# Mutating a minibinder against a pyridoxamine 5'-phosphate oxidase domain protein

The target is a bacterial pyridoxamine 5'-phosphate oxidase N-terminal domain-containing protein.

Target sequence: MEFEEVRPHFETNHRGVITTFQANGAGHSSIVVCGAYQGNAAFVIVRGSSAKTRNLRRDPRCTVMSVSENWRTCAIVEGQATLMDYHNTDAEKMRVELREVFRACGDKDHPDWEEYDQAMVKQDAVIVLVKPDRVYGKLQ

Starting binder: SGLYRRLYDILSRLVEDMSDEEIQEFVDDLKYIILVEAMREDGSREVLRRVKRIRRILEEVAEEIKREQRRRRRR

The two are predicted to dock like this:
């Protein structure tokens, strides 16, 4: 199964789970608002000091599952994360890309972009782009 | 308020064994989900105003829980 087969599911079903790996090899899972962006599964970590961020900086392997509201369908992207943050990316590019990923993960504009921008800077937000290595799910 | 107390009682039990950083991550994720779900449902100024209030209450509750847990650790 290729990413293009699951892209519509990520574009319309934004409820998800991200699984990352702790230092001891155990999985760490959390709820995520996810979408599809530039050929990757995508989400924002709104606070860069989170466990998700530490795990991904140590080990970029992760799994993102998008699940439908009625639990009947899901799409899973197993892959490797590329992280964009205010320390490795130009601040203007971060502002633009954080807004674009918000749109990709919620299908709407944020109600107050300036408030969003300020909060993301304050919290040292991280953009996560998961390059697909393996894709699977139950689409029907 | 009644909402504050109910959220405090629920969250304090759910996060009892979490660190400050884990509590903040849980609350950040929840606040984002609440915003996106409200926008999907309606997105009106009135609904988003109520959502902003709820998100503020969650942050206040999280801070109080973290303060209480720090007090207990010092004893």
């Amino acid at each position: 199964m290729e990413f293009e087969e699951v892209r519509p599911h990520f574009e319309t079903n934004h409820r998800g789970v991200i699984t990352t790996f702790q230092a001891n090899g155990a999985g760490h899972s959390s709820i995520v608002v996810c979408g599809a962006y530039q050929g990757n599964a995508a989400f924002v970590i709104v606070r860069g000091s989170s466990a998700k961020t530490r795990n991904l900086r140590r080990d970029p392997r992760c799994t993102v599952m998008s699940v439908s509201e009625n639990w009947r369908t899901c799409a899973i992207v197993e892959g490797q994360a590329t992280l964009m943050d205010y320390h490795n990316t130009d601040a203007e590019k971060m502002r633009v890309e954080l807004r674009e990923v918000f749109r990709a993960c919620g299908d709407k504009d944020h109600p107050d972009w300036e408030e969003y921008d300020q909060a993301m800077v304050k919290q040292d937000a991280v953009i996560v782009l998961v390059k697909p290595d393996r894709v699977y799910g139950k689409l029907q | 308020s009644g909402l504050y107390r109910r959220l405090y009682d629920i969250l304090s039990r759910l996060v009892e064994d979490m660190s400050d950083e884990e509590i903040q991550e849980f609350v950040d994720d929840l606040k984002y989900i609440i915003l996106v779900e409200a926008m999907r449902e309606d997105g009106s100024r009135e609904v988003l105003r109520r959502v902003k209030r709820i998100r503020r209450i969650l942050e206040e509750v999280a801070e109080e829980i973290k303060r209480e847990q720090r007090r207990r650790r010092r004893r």

However plausible they look, all structures and binding effects here are computed predictions, not measurements.

1. Introducing Q24R, M39L and E41R into the binder increases its predicted affinity. R41 forms a salt bridge with target E69, where E41 had no steady contact, although it also lies near the positive target R15. L39 keeps methionine's packing on target F102, K108 and P111 but loses a backbone hydrogen bond, and R24 still rests on target R47 despite their like charges. No mutation can be credited alone, and all three pass into the new parent.

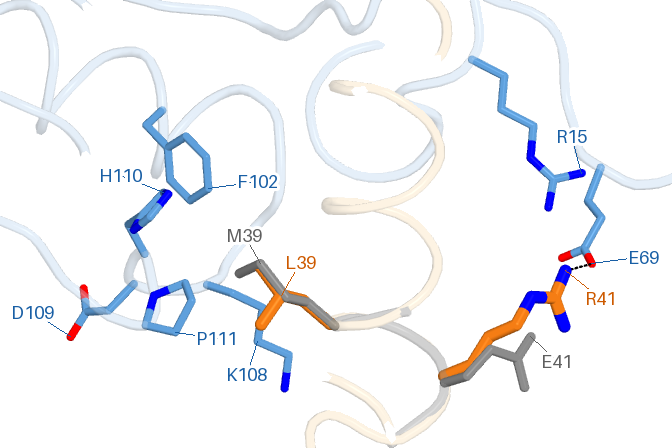
M39L and E41R near target R15, E69, F102, K108 and P111, with old side chains gray, new ones orange and target residues blue. Throughout, dashed lines are the polar contacts of just the one model drawn; a bond that most other predictions lack is treated as absent in the text.

2. E25N, Y32F and E37D together likely make a looser binder than the parent. F32 keeps the packing on target V33, V46 and F102, and D37 keeps the salt bridge to target R15. The visible damage is at binder position 25, where neutral asparagine gives up the salt bridge to target K52 and the hydrogen bonds to the target backbone at A51 and K52. The parent stays.

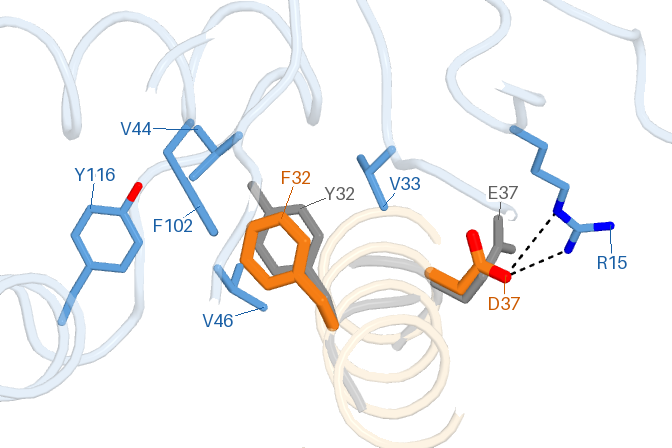
Y32F and E37D with target R15, V33, V46 and F102.

3. For the E25Q, L35V, R40K mutant, predicted binding is far weaker than the parent's, and no reliable complex emerges. Binder L35 and R40 only graze the target in the parent, whereas E25 is closely engaged. Removing its charge is thus a plausible cause, though the mutant offers no contacts to confirm it.

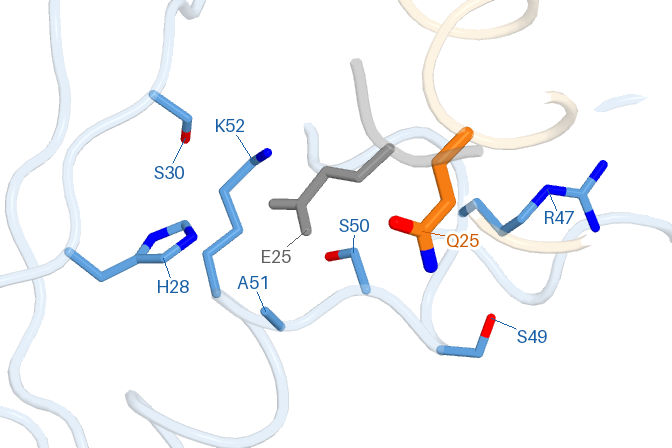
E25Q beside target S50, A51 and K52.

4. Introducing R24K, L48Y and K52V leaves predicted affinity about the same. K24 sits against target R47 much as arginine did. On the binder's third helix, V52 loses the salt bridge to target E115, while Y48 hydrogen-bonds to that glutamate and extends its packing from target P111 to H110. Gain and loss may cancel, and the parent is kept.

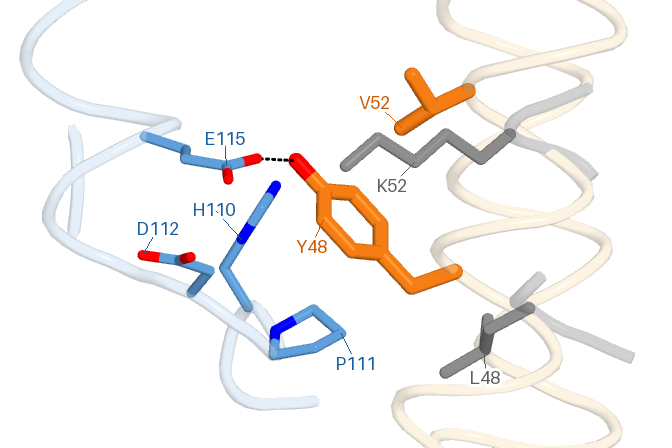
L48Y and K52V facing target H110, P111 and E115.

5. G43P likely makes a much tighter binder. In the loop between the binder's second and third helices, glycine had no steady target contact, but proline packs on target K108. Nearby, binder L39 gains contact with target H110, and binder R40 gains hydrogen bonds involving the backbone, with target T12 and K108. Proline restricts backbone motion, so it may hold the turn in a shape that suits this target loop. This mutant becomes the parent.

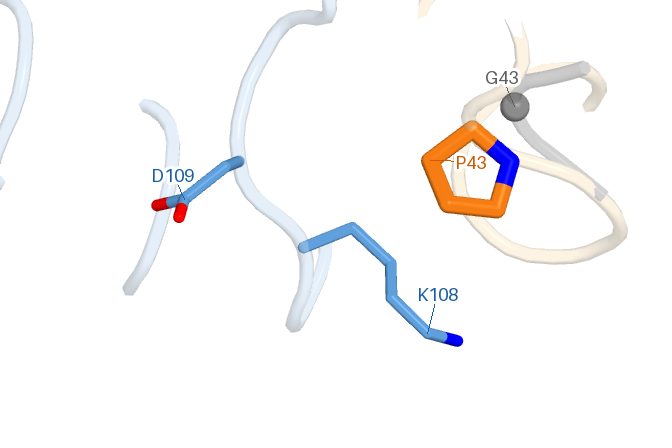
G43P near target K108 and D109, with the old binder laid onto the new pose.

6. The E25R mutant is predicted to bind far more weakly than the parent, with no dependable placement on the target. Glutamate accepts hydrogen bonds from the target backbone at A51 and K52 and pairs with the K52 side chain. Arginine cannot take over those roles and would probably repel the lysine.

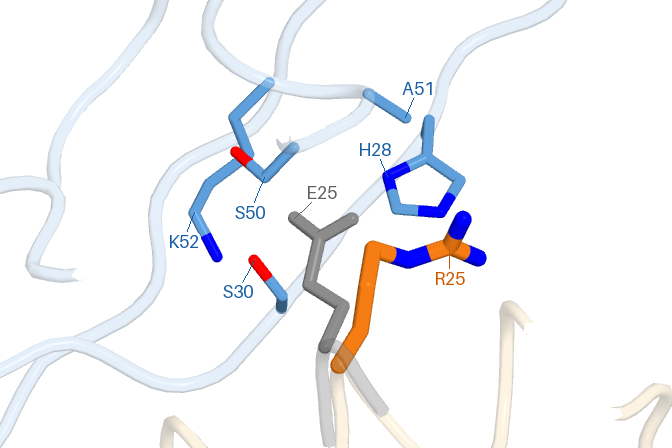
E25R with target S50, A51 and K52.

7. Introducing E25D, I33N and S44F sharply lowers predicted affinity, and the docking becomes uncertain. The mutations shorten the binder's acid at 25, put a polar amide where isoleucine packed on target I31 and V33, and add a bulky ring to the loop near target P111. Any of these could be responsible.

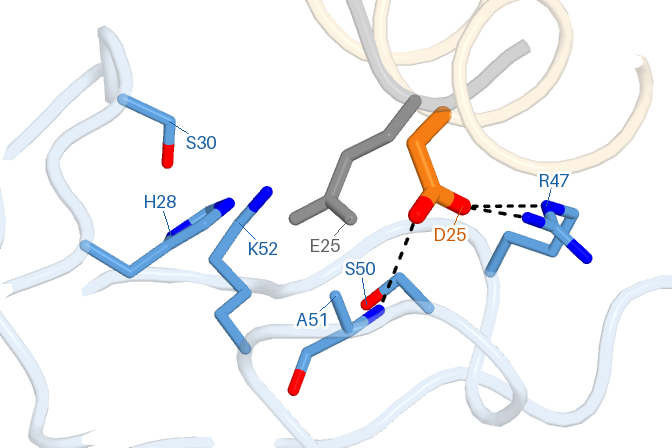
E25D near target R47, S50, A51 and K52.

8. K31R likely makes the binder neither tighter nor looser. The lysine has no steady target contact, and the arginine merely brings its positive charge near target R47, apparently at little cost. The parent keeps its lysine.

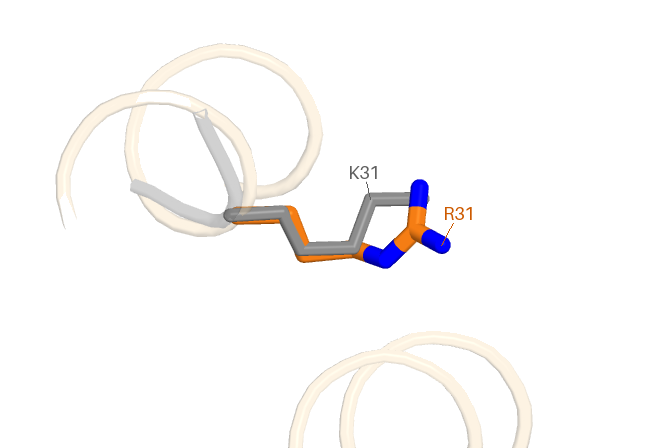
K31R, with no target residue close enough to be drawn.

9. With E25D, R40K and Q69N, modelled binding is weaker than the parent's. Binder R40 packs on target H14, G106 and D107, forms a salt bridge with D107 and hydrogen-bonds to the T12 backbone, while lysine only brushes this region. D25 holds on to target S50 and A51 but lets go of K52. Binder position 69 makes no steady contact either way.

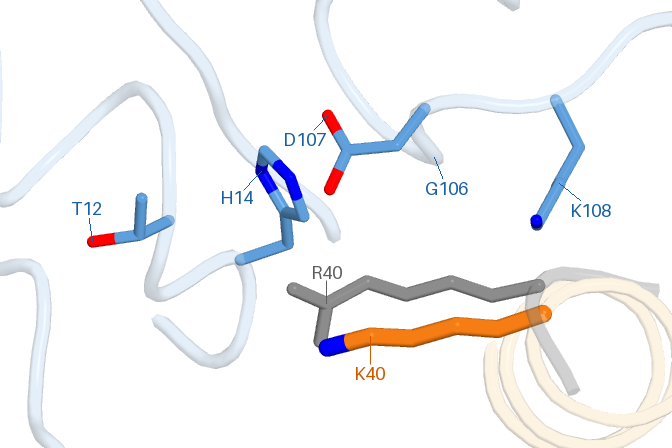
R40K among target T12, H14, G106, D107 and K108.

10. Introducing E25D alone leaves predicted affinity essentially unchanged, and the parent stays. Aspartate loses its hold on target K52, but keeps the hydrogen bond to the A51 backbone and finds a salt bridge with target R47. Either acid therefore seems to serve. That shifts suspicion to I33N or S44F in mutant 7, and to R40K in mutant 9.

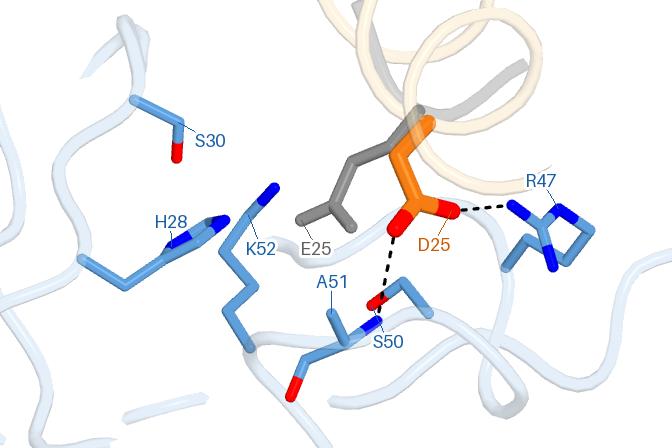
E25D alongside target R47, S50, A51 and K52.

11. R24Y, D28W and R40E likely make a far looser binder, one that cannot be placed with confidence. Tryptophan removes binder D28's salt bridge with target R47, and tyrosine adds another ring beside that arginine. R40E swaps the positive partner of target D107 for a like charge. Both lost charge pairs could matter, but their effects cannot be separated.

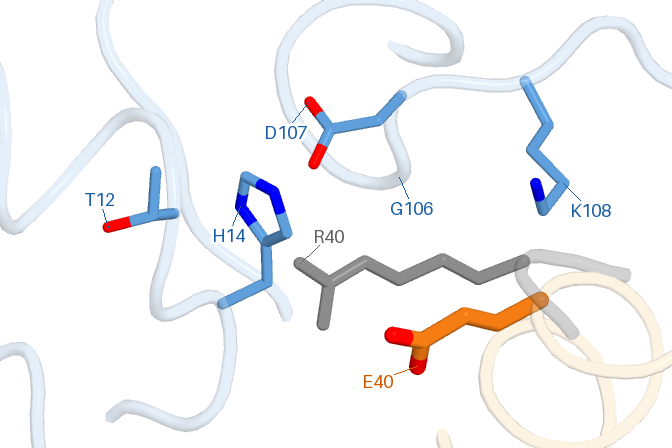
R40E with target T12, H14, D107 and K108.

12. For the R24H, I33V, K52Q mutant, predicted binding is on par with the parent's, so it is not carried forward. H24 hydrogen-bonds to target R47, and binder Q52 replaces the salt bridge to target E115 with a hydrogen bond. The binder's new valine still packs on target I31 and V33, suggesting that a smaller hydrophobic side chain is enough for this strand.

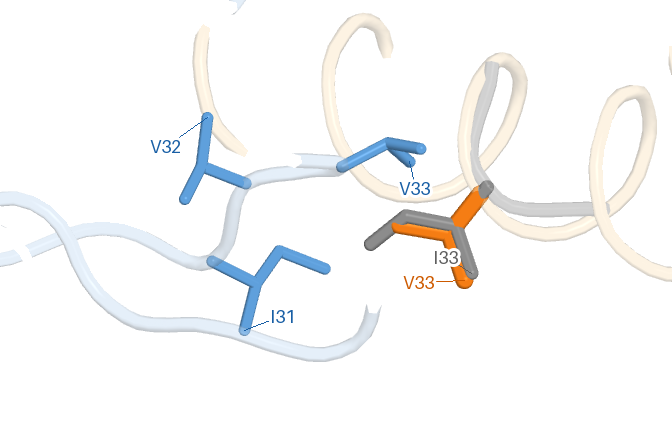
I33V against target I31, V32 and V33.

13. Introducing K52R into the binder has little effect on predicted affinity. Lysine pairs with target E115, while arginine reaches both E115 and D112. The added salt bridge brings no evident benefit, perhaps because water competes well for such charges. The parent is unchanged.

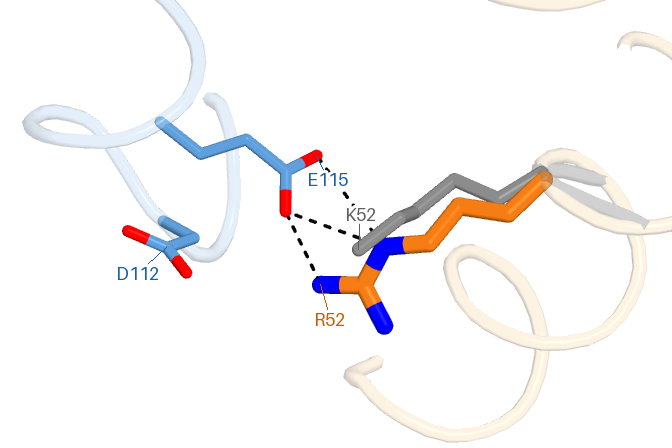
Binder K52R with target D112 and E115.

14. D29Y likely makes the binder much looser, leaving no trustworthy model of the complex. Binder D29 forms a salt bridge with target K52, the same lysine that binder E25 holds. Tyrosine removes that charge and may also be too large for the space beside the target strand at S30 to V33. This mutant cannot distinguish the two explanations.

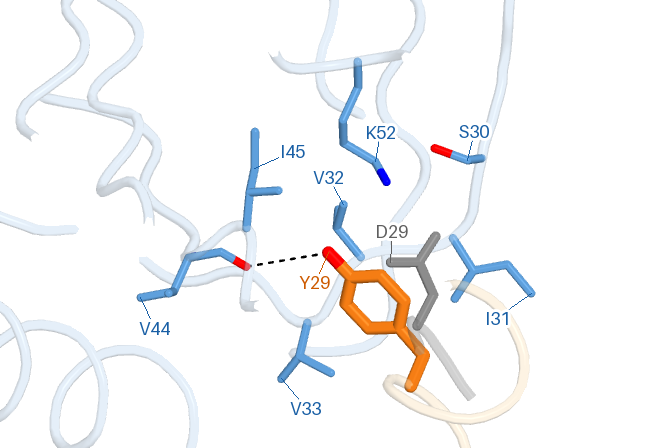
D29Y near target S30, I31, V32, V33 and K52.

15. Binding of the E25M, Y32M, L48S mutant is predicted to be far weaker than the parent's, and its position on the target is unresolved. Methionine cannot reproduce binder E25's polar contacts or binder Y32's hydrogen bond to target Y116. Serine offers little to replace binder L48's packing on target H110 and P111. All may contribute.

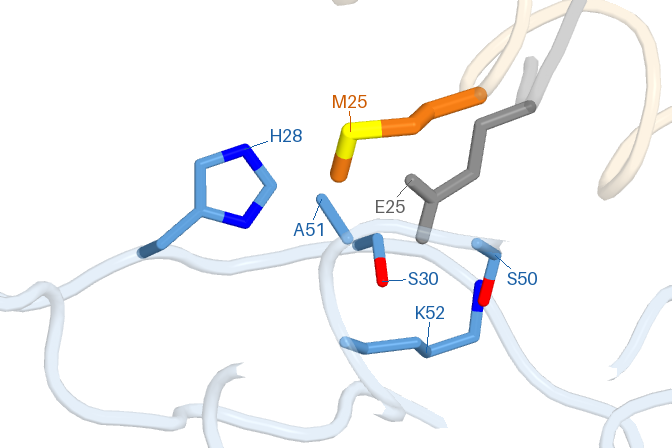
E25M next to target S50, A51 and K52.

16. Introducing E25L, L35Q and V36L greatly decreases predicted affinity, again without a convincing complex. In the parent, binder L35 only skims target H110, and binder V36 packs on target V33. Leucine at 25 would leave the target's backbone donors and K52 charge without that partner, which fits the poor showing of every mutant so far lacking an acid there.

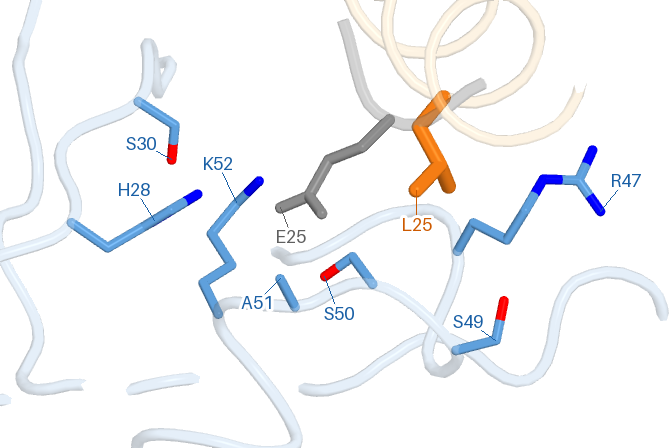
E25L with target R47, S50, A51 and K52.

17. V36M, R40H and R45K likely make a looser binder than the parent. M36 reaches beyond target V33 to F102 and C105, but H40 retains only faint contact with target G106 and K108. K45 still packs on target P111, yet loses arginine's hydrogen bond to that backbone and its salt bridge with target D112. The extra packing apparently does not make up for the lost polar contacts.

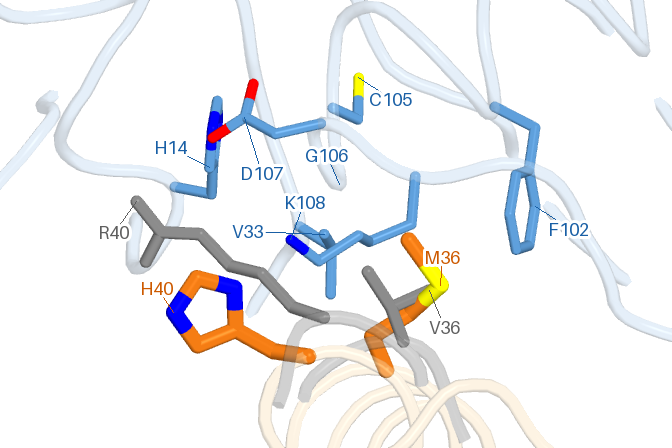
R40H and V36M with target H14, V33, F102, C105 and D107.

18. The D28Y, L39N, R45S mutant has weaker predicted binding than the parent. Y28 packs on target R47 and Q123 without aspartate's salt bridge, although binder E21 switches from target R54 to R47. N39 trades packing on target H110 and P111 for a hydrogen bond to the D109 backbone, and S45 makes no steady contact. A looser grip on that target loop may explain part of the decline.

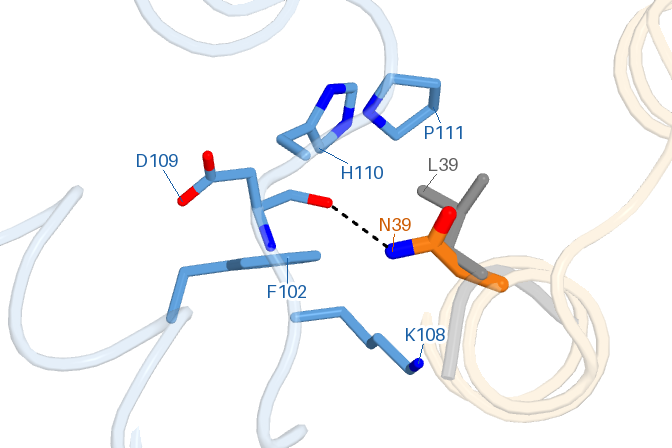
L39N near target D109, H110 and P111.

The best design overall is mutant 5, which carries Q24R, M39L, E41R and G43P and is predicted to bind far better than the starting binder.

Final binder: SGLYRRLYDILSRLVEDMSDEEIREFVDDLKYIILVEALRRDPSREVLRRVKRIRRILEEVAEEIKREQRRRRRR

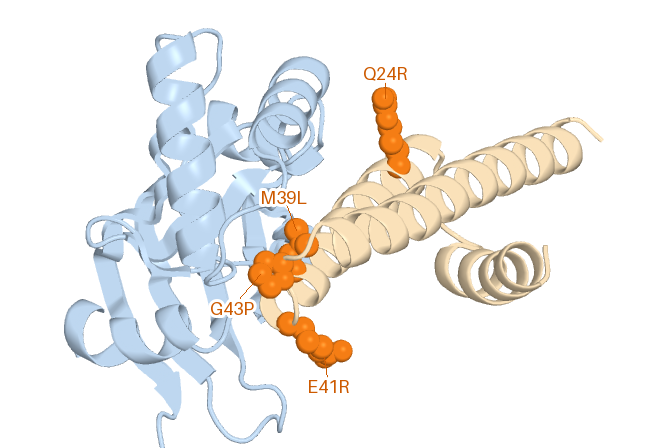
The final complex, with the target pale blue, the binder pale orange and side chains that differ from the start as orange spheres.

The predictions favor a binder whose second helix presents acids to the target's basic residues. Binder position 25 takes glutamate or aspartate, and D29 pairs with target K52; these two positions have the strongest evidence from single mutations. Binder D28, E21 and E37 add salt bridges to target R47, R54 and R15. In the middle, the modelled interface has hydrophobic side chains at binder 33 and 36 covering target I31 and V33, while binder Y32 meets target V46 and Y116.

Along the target loop from G106 to D112, the predictions favor proline at binder 43, leucine at 39 and a sizeable side chain such as leucine or tyrosine at 48. They also favor arginines at 40 and 45 for target D107 and D112, although these were only changed in combination with other mutations. Binder positions 24, 31 and 52 appear forgiving. The changes to avoid are a positive or neutral residue at 25, tyrosine in place of the acid at 29 and, less certainly, a polar residue at 33 or 39 or the loss of either arginine.